# Mutating an antibody Fv against a YgiT-type zinc finger protein

The target is a YgiT-type zinc finger domain-containing protein from Hymenobacter, or possibly one domain of it.

Target sequence: MSKCLTCRAGDMVAGHTTVTFTKNDRVTIFRQVPALVCDCCGDYSLSLDVTDQLLQEAKNAEQRGVQVEIVNWQIAA

Starting Fv, with each chain numbered sequentially: VH: QVQLVESGGGLVKPGGSLRLSCVSSGFDPNYKIDSWVRQAPGGGLEWVANIYRGKGKVYYVDSVKGRFTSSRDNTKNSLFLQLNSLRAEDTGIYYCTRLGRDTENWGQGTLVTVSS VL: DVVLTQSPLSLPVILGQPASISCRSSQSLVDDDGNNFLNWFQQRPGQSPRRLIYKASNRDSGVPERFSGSGSGTDFTLEISRVEAEDVGIYYCMQYFDYSRTFGQGTKVEIK

Co-folded model of the target and the binder:
Amino acid sequence: MSKCLTCRAGDMVAGHTTVTFTKNDRVTIFRQVPALVCDCCGDYSLSLDVTDQLLQEAKNAEQRGVQVEIVNWQIAA
Amino acid sequence: QVQLVESGGGLVKPGGSLRLSCVSSGFDPNYKIDSWVRQAPGGGLEWVANIYRGKGKVYYVDSVKGRFTSSRDNTKNSLFLQLNSLRAEDTGIYYCTRLGRDTENWGQGTLVTVSS
Amino acid sequence: DVVLTQSPLSLPVILGQPASISCRSSQSLVDDDGNNFLNWFQQRPGQSPRRLIYKASNRDSGVPERFSGSGSGTDFTLEISRVEAEDVGIYYCMQYFDYSRTFGQGTKVEIK
């Protein structure tokens, strides 16, 4: 367990978070993303694999041209 | 963009009480920490309290423990600071702040003057 | 308790010239991964403080490139490469190594 880099008061615990991307007035919201989450302030840390998947999906959402999108996290098999 | 507006400051005698409010506007569902920071005459800044989103814990600087209480009412988008047993050294401008993931916002401050 | 000592406390500057503010901590503010838990704030006359630099060296969004932070552990510096008139104000360092927060005394920057 590591101490939260944001609040310095909580521990980073396995959980899920909502990640919001805002670019060029587009909003993409990813729900239920696997993360380490601070048990005090709620800030999060994502693994490299999860980060890579989110970046790719955010790029795909940009190409769809949707102004606002809410996407549930899909567990890769 | 988050905007913060403090109110409730005023002139009070030593031993008196005030209740400060901080109303937030603008959508930031992922903010992490609300704080109270005060600025003494002459410019010094002092952190007073942190209110953590996740657990709702409040941490206070030692000089105000037992005298000040902070709370949050999410239905009113409001943060409160109850100031009890006020002393001359509590005089200053009280700011509320909000730390988000990538941002830190400050209100304009509200003046508290503790004087006989 | 962590004490931050700023130097100088008063800094008269010449427009267009560089300026430098030091912040020294009584305790190390760096963790095992090299993160430095020190921020810099600017307060212009009549305004609320504004964060300029977080984690010692990262500029906040909208902060001009003439501002830079450096240092690690106990010694930190804020630099303004070319001072402009709007840079007048009081500058504070703040530490958040643990749950507590403390500020330096402030450095007042004013034009000669």

All structures and binding effects here are computed estimates that only experiments could confirm.

## Mutant 1

Do heavy Y52W and heavy R101W leave binding intact? No, they are predicted to impair it. In the template (the best design so far), Y52 in CDR-H2 rests against target C7, A9, C40 and C41. R101 in CDR-H3 forms a salt bridge with target D43, lies against Y44 and hydrogen-bonds to its backbone. The mutant cannot be placed reliably, so crowding and lost charge are only possible explanations.

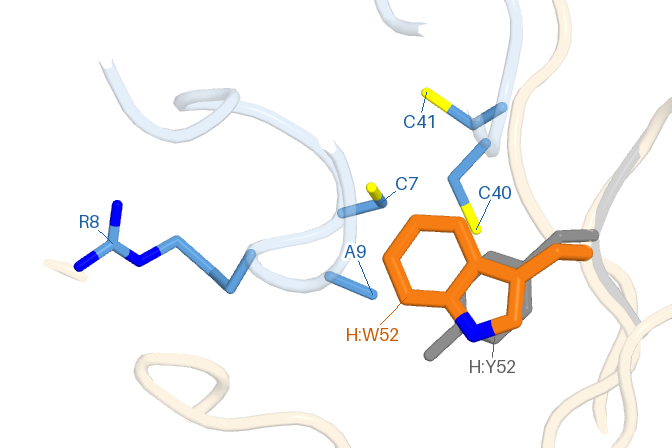
Heavy Y52W overlaid on the template's pose near target C7, A9, C40 and C41, with the old side chain gray, the new one orange and target residues blue. Only one of the repeated predictions is pictured each time, with dashes for its possible hydrogen bonds; the discussion ignores those that don't recur across predictions.

## Mutant 2

Would heavy R101F and light D98S be worth keeping? No, predicted binding declines sharply. No dependable pose emerges, but neither replacement can form the original salt bridges: heavy R101 to target D43, and light D98, in CDR-L3, to target K3.

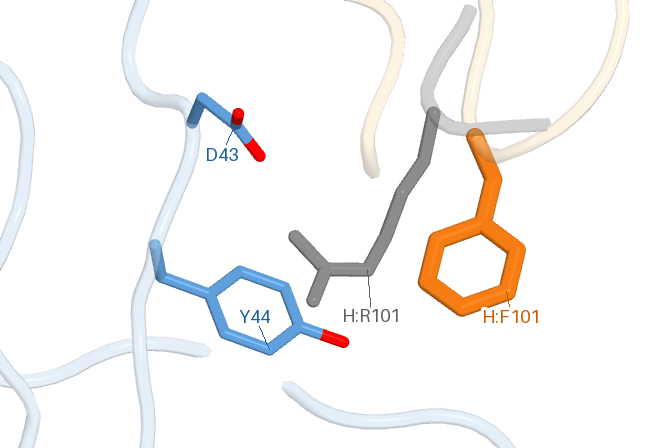
Heavy R101F with target D43 and Y44.

## Mutant 3

Where does heavy G54K with light L38V land relative to the template? Above it, in the prediction, so both are carried forward. In CDR-H2, K54 keeps glycine's backbone hydrogen bond to target C40 and adds packing against D39, C40 and G42, while heavy K55 leaves D39. Light position 38, in CDR-L1, has no stable target contact either way. Lysine's reach is the likelier cause, though it is not tested alone.

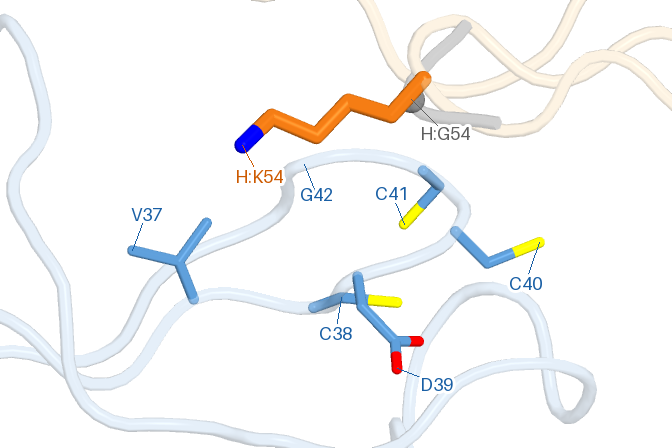
Heavy G54K beside target D39, C40 and G42.

## Mutant 4

With heavy N30F and heavy G56D, does the Fv hold on as well as before? Yes, it is predicted to hold even better, and both join the template. In CDR-H1, N30 only grazes target T18, whereas the larger F30 packs against it. Position 56 stays off the target. Heavy K54 gains contact with target C41, and light N35 with target L5. Added packing may outweigh the losses: heavy K32's contact with target T6, and heavy R101's bonds to target D43 and Y44.

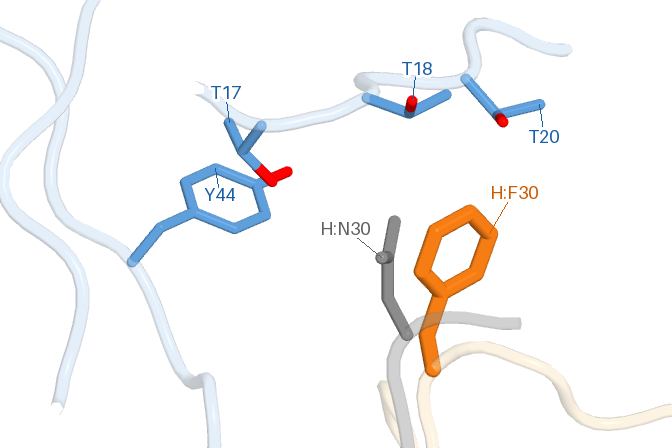
Heavy N30F near target T18, T20 and Y44.

## Mutant 5

Do heavy Y52K and light F97W help or hurt? They hurt predicted binding badly, and the pose becomes uncertain. Lysine may be a poor substitute for the flat ring covering target C7, A9 and C40. Light F97, in CDR-L3, bonds to target R8 through its backbone, which a bulkier side chain could also disturb.

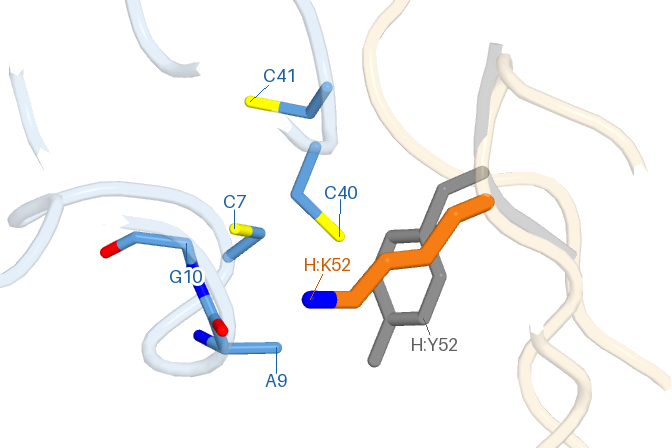
Heavy Y52K overlaid on the template's pose near target C7, A9 and C40.

## Mutant 6

Does binding survive heavy K32Y and light F97D unharmed? No, it is predicted to weaken. In CDR-H1, Y32 trades lysine's salt bridge with target D43 for a hydrogen bond and also touches G42. Light D97 keeps its backbone bond to target R8 and adds a salt bridge, while heavy R101 regains target D43 and Y44. These gains leave the decline unexplained.

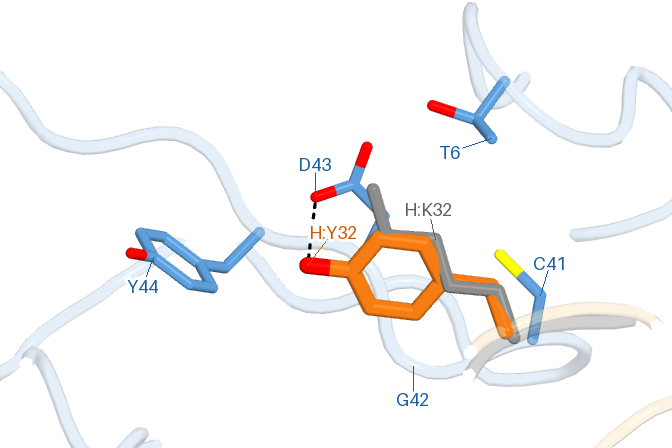
Heavy K32Y beside target C41, G42 and D43.

## Mutant 7

If heavy F30N and heavy K54N were adopted, would binding benefit? No, it is expected to decline. N30 again only brushes target T18. The shorter N54 keeps its backbone bond and packing with target C40 but misses C41 and G42. Heavy R101 replaces heavy K32 in pairing with target D43. Reduced packing plausibly explains the loss.

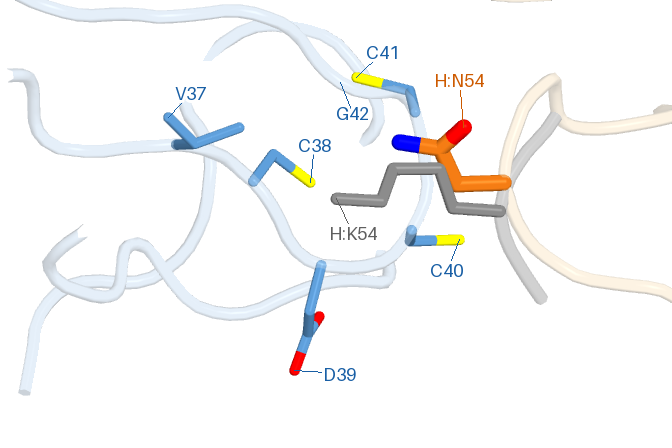
Heavy K54N beside target C40, C41 and G42.

## Mutant 8

Where do heavy I33K and heavy R101I place the design? Far below the template in predicted binding. I33, in CDR-H1, packs against target C7, and in this comparison R101 hydrogen-bonds to the backbone of target T20. Neither replacement keeps a lasting contact. Lysine probably suits the nonpolar contact poorly, and isoleucine's side chain cannot donate a hydrogen bond.

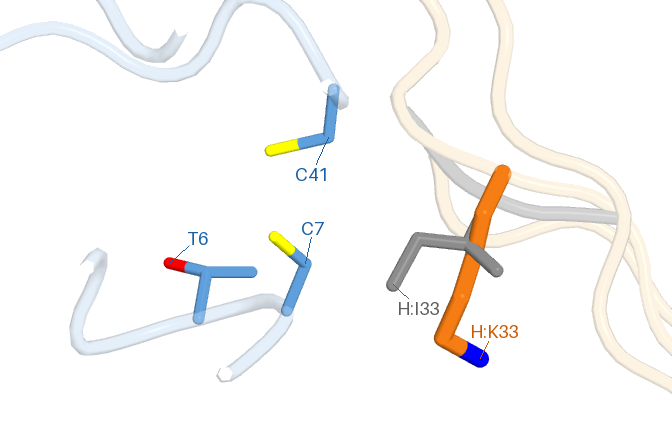
Heavy I33K near target T6, C7 and C41.

## Mutant 9

Is the target held as well with heavy K55L and light Y96W? No, the predicted hold is much weaker. Heavy L55 still packs against target C40 and forms a backbone bond with it. Light W96, in CDR-L3, keeps target R8 and adds T6. Light N35 loses target L5, but the contacts hardly account for so large a drop.

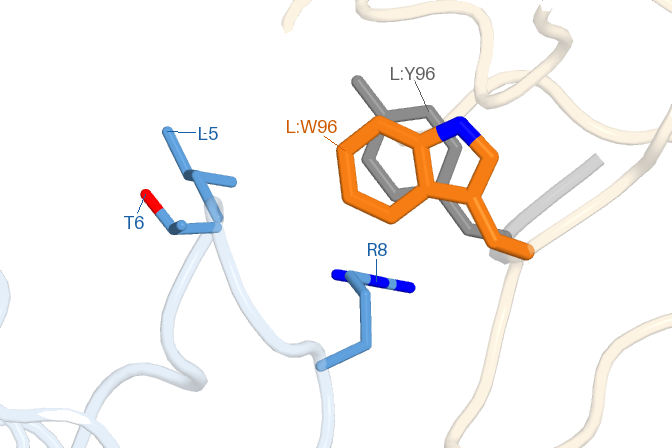
Light Y96W beside target L5, T6 and R8.

## Mutant 10

Do heavy Y59A and light N35W help or hurt? Neither: predicted binding is about the same, and the template stays. Heavy position 59, in CDR-H2, makes no sustained target contact. Light W35, in CDR-L1, rests on target L5 as asparagine does, and light K55 joins it. Extra bulk here seems tolerated without clear reward.

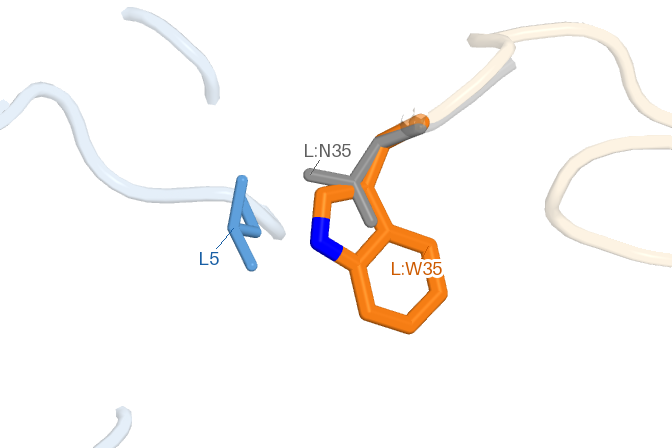
Light N35W with target L5.

## Mutant 11

Does heavy K32S leave binding intact? Yes, and it improves the prediction, so it enters the template. Serine keeps contact with target C41 but gives up lysine's packing and salt bridge with D43. Heavy F30 shifts from target T18 to G42 and D43, and heavy P29 meets target T20. Heavy Y52 loses target A9, and light Y96 loses target R8. A small residue may let CDR-H1 settle into a better fit, worth more than the salt bridge.

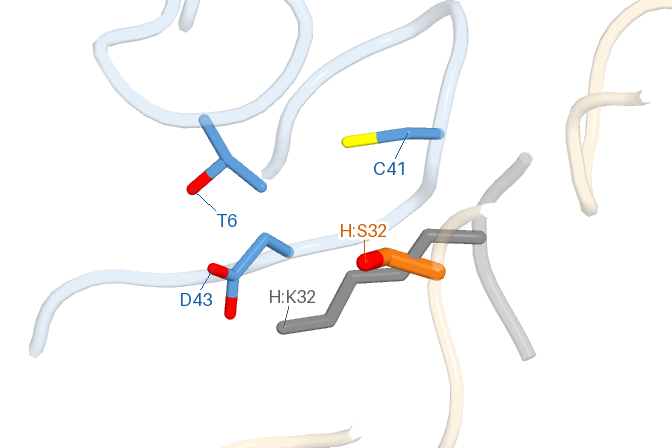
Heavy K32S near target T6, C41 and D43.

## Mutant 12

Are heavy Y31R and heavy S32Q worth adopting? No, computed binding falls steeply. Position 31 only skims target C41 with either residue. Q32 reaches target D43 and hydrogen-bonds to it, while heavy F30 loses target G42 and D43 and heavy P29 loses target T20. This fits the idea that a long residue at 32 displaces useful packing, although Y31R may share the blame.

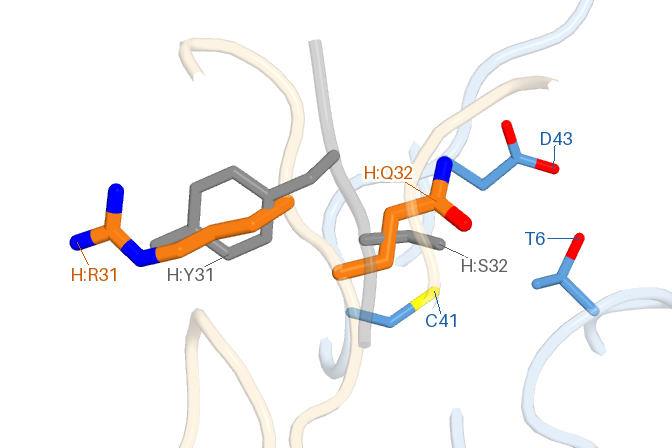
Heavy S32Q and Y31R near target T6, C41 and D43.

## Mutant 13

Where does heavy R101K land against the template? Below it, by prediction. Both residues form the salt bridge to target D43, pack against Y44 and bond to its backbone, so the contacts do not explain the difference. Arginine's broad, flat guanidinium group may make those interactions better.

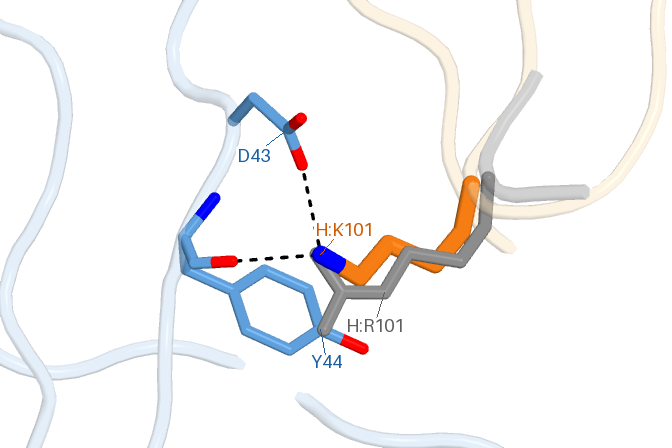
Heavy R101K with target D43 and Y44.

## Mutant 14

Does the Fv hold on as well with heavy Y52F and heavy R101K? No, it is predicted to hold far less well, and no reliable pose is found. R101K alone costs less, suggesting that Y52F adds harm. Tyrosine's hydroxyl may matter beside target C7, C40 and C41, although no specific hydrogen bond is identified.

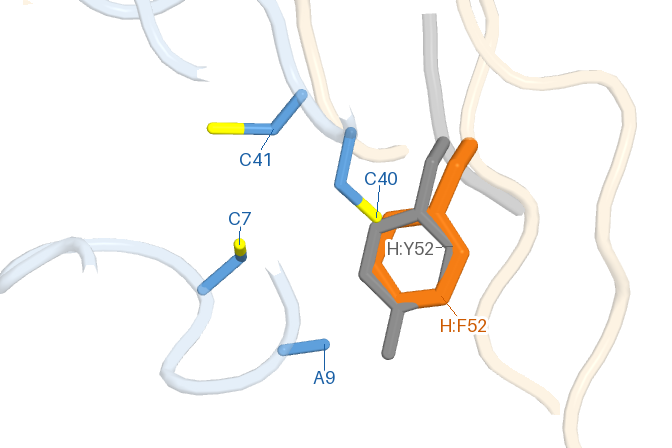
Heavy Y52F overlaid on the template's pose near target C7, C40 and C41.

## Mutant 15

Does heavy Y31V help or hurt? It hurts in the model. Both residues hardly reach target C41, yet heavy I33 loses target T6 and light N35 loses target L5, while heavy R101 gains a hydrogen bond to target Y44. Tyrosine may act indirectly by supporting the shape of CDR-H1.

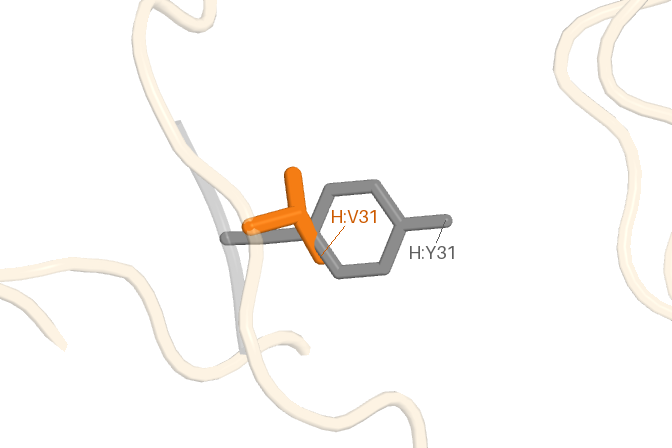
Heavy Y31V, with no target residue close enough to be drawn.

## Mutant 16

Is binding preserved with heavy K54R? No, it is predicted to suffer. Arginine keeps lysine's contacts with target C40, C41 and G42 and adds a hydrogen bond to the C38 backbone. Heavy Y52 and light Y96 regain target A9 and R8. However, heavy P29, F30 and I33 lose target T20, Y44 and T6, respectively, so the larger group may shift the Fv at CDR-H1's expense.

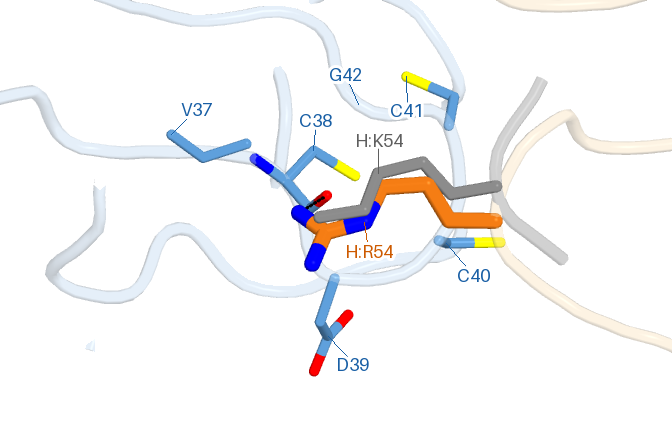
Heavy K54R beside target C38, C40, C41 and G42.

## Mutant 17

Would heavy F30L and light F97Y be worth keeping? No, predicted binding drops a long way. Heavy F30 lies against target G42, D43 and Y44, whereas leucine only grazes T17, T18 and Y44. Heavy P29 also loses target T20. Light Y97 retains the backbone bond to target R8, making the lost heavy-chain ring the likelier cause, though neither mutation is isolated.

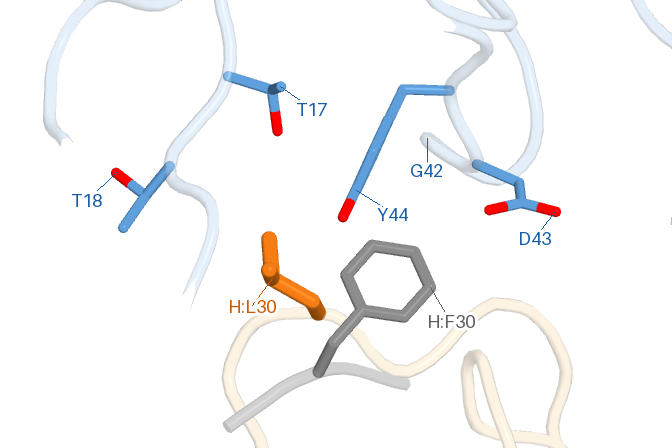
Heavy F30L near target T18, G42, D43 and Y44.

## What this target wants from a binder

The best design is mutant 11, carrying heavy N30F, K32S, G54K and G56D with light L38V. It is predicted to bind far better than the start, though its modelled interface is only moderately certain.

Final sequence: VH: QVQLVESGGGLVKPGGSLRLSCVSSGFDPFYSIDSWVRQAPGGGLEWVANIYRKKDKVYYVDSVKGRFTSSRDNTKNSLFLQLNSLRAEDTGIYYCTRLGRDTENWGQGTLVTVSS VL: DVVLTQSPLSLPVILGQPASISCRSSQSLVDDDGNNFVNWFQQRPGQSPRRLIYKASNRDSGVPERFSGSGSGTDFTLEISRVEAEDVGIYYCMQYFDYSRTFGQGTKVEIK

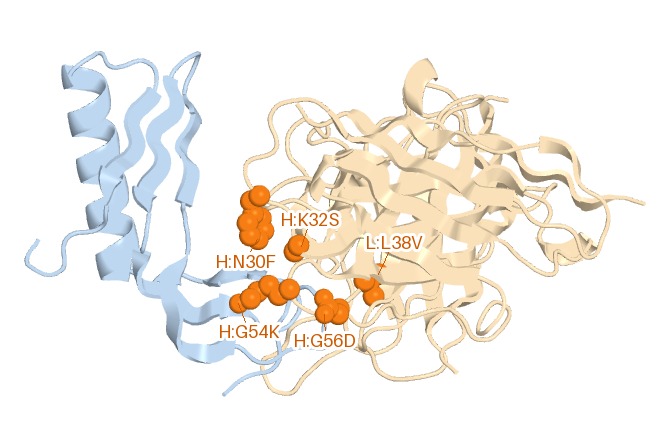
The final complex, with the target pale blue, the binder pale orange and side chains that differ from the start as orange spheres.

The predictions favor close heavy-chain packing along target C40 to Y44. That means an aromatic ring at heavy 30, a small residue at 32, and lysine rather than arginine at 54, where the backbone, like that of K55, bonds to target C40. They favor arginine over lysine at heavy 101, facing target D43 and Y44, and tyrosine over valine at 31. Paired mutations also support keeping heavy Y52 and the nonpolar I33 against target C7.

On the light chain, N35 and F37 cover target L5, F37 and the F97 backbone meet target R8, and D98 pairs with target K3. The evidence for particular side chains is thinner here, because no light-chain mutation is tested alone.

The predictions discourage replacing heavy Y52 or R101, shrinking heavy F30, and placing a long side chain at heavy 32. They also caution against chasing an extra hydrogen bond or salt bridge when it costs the packing of CDR-H1.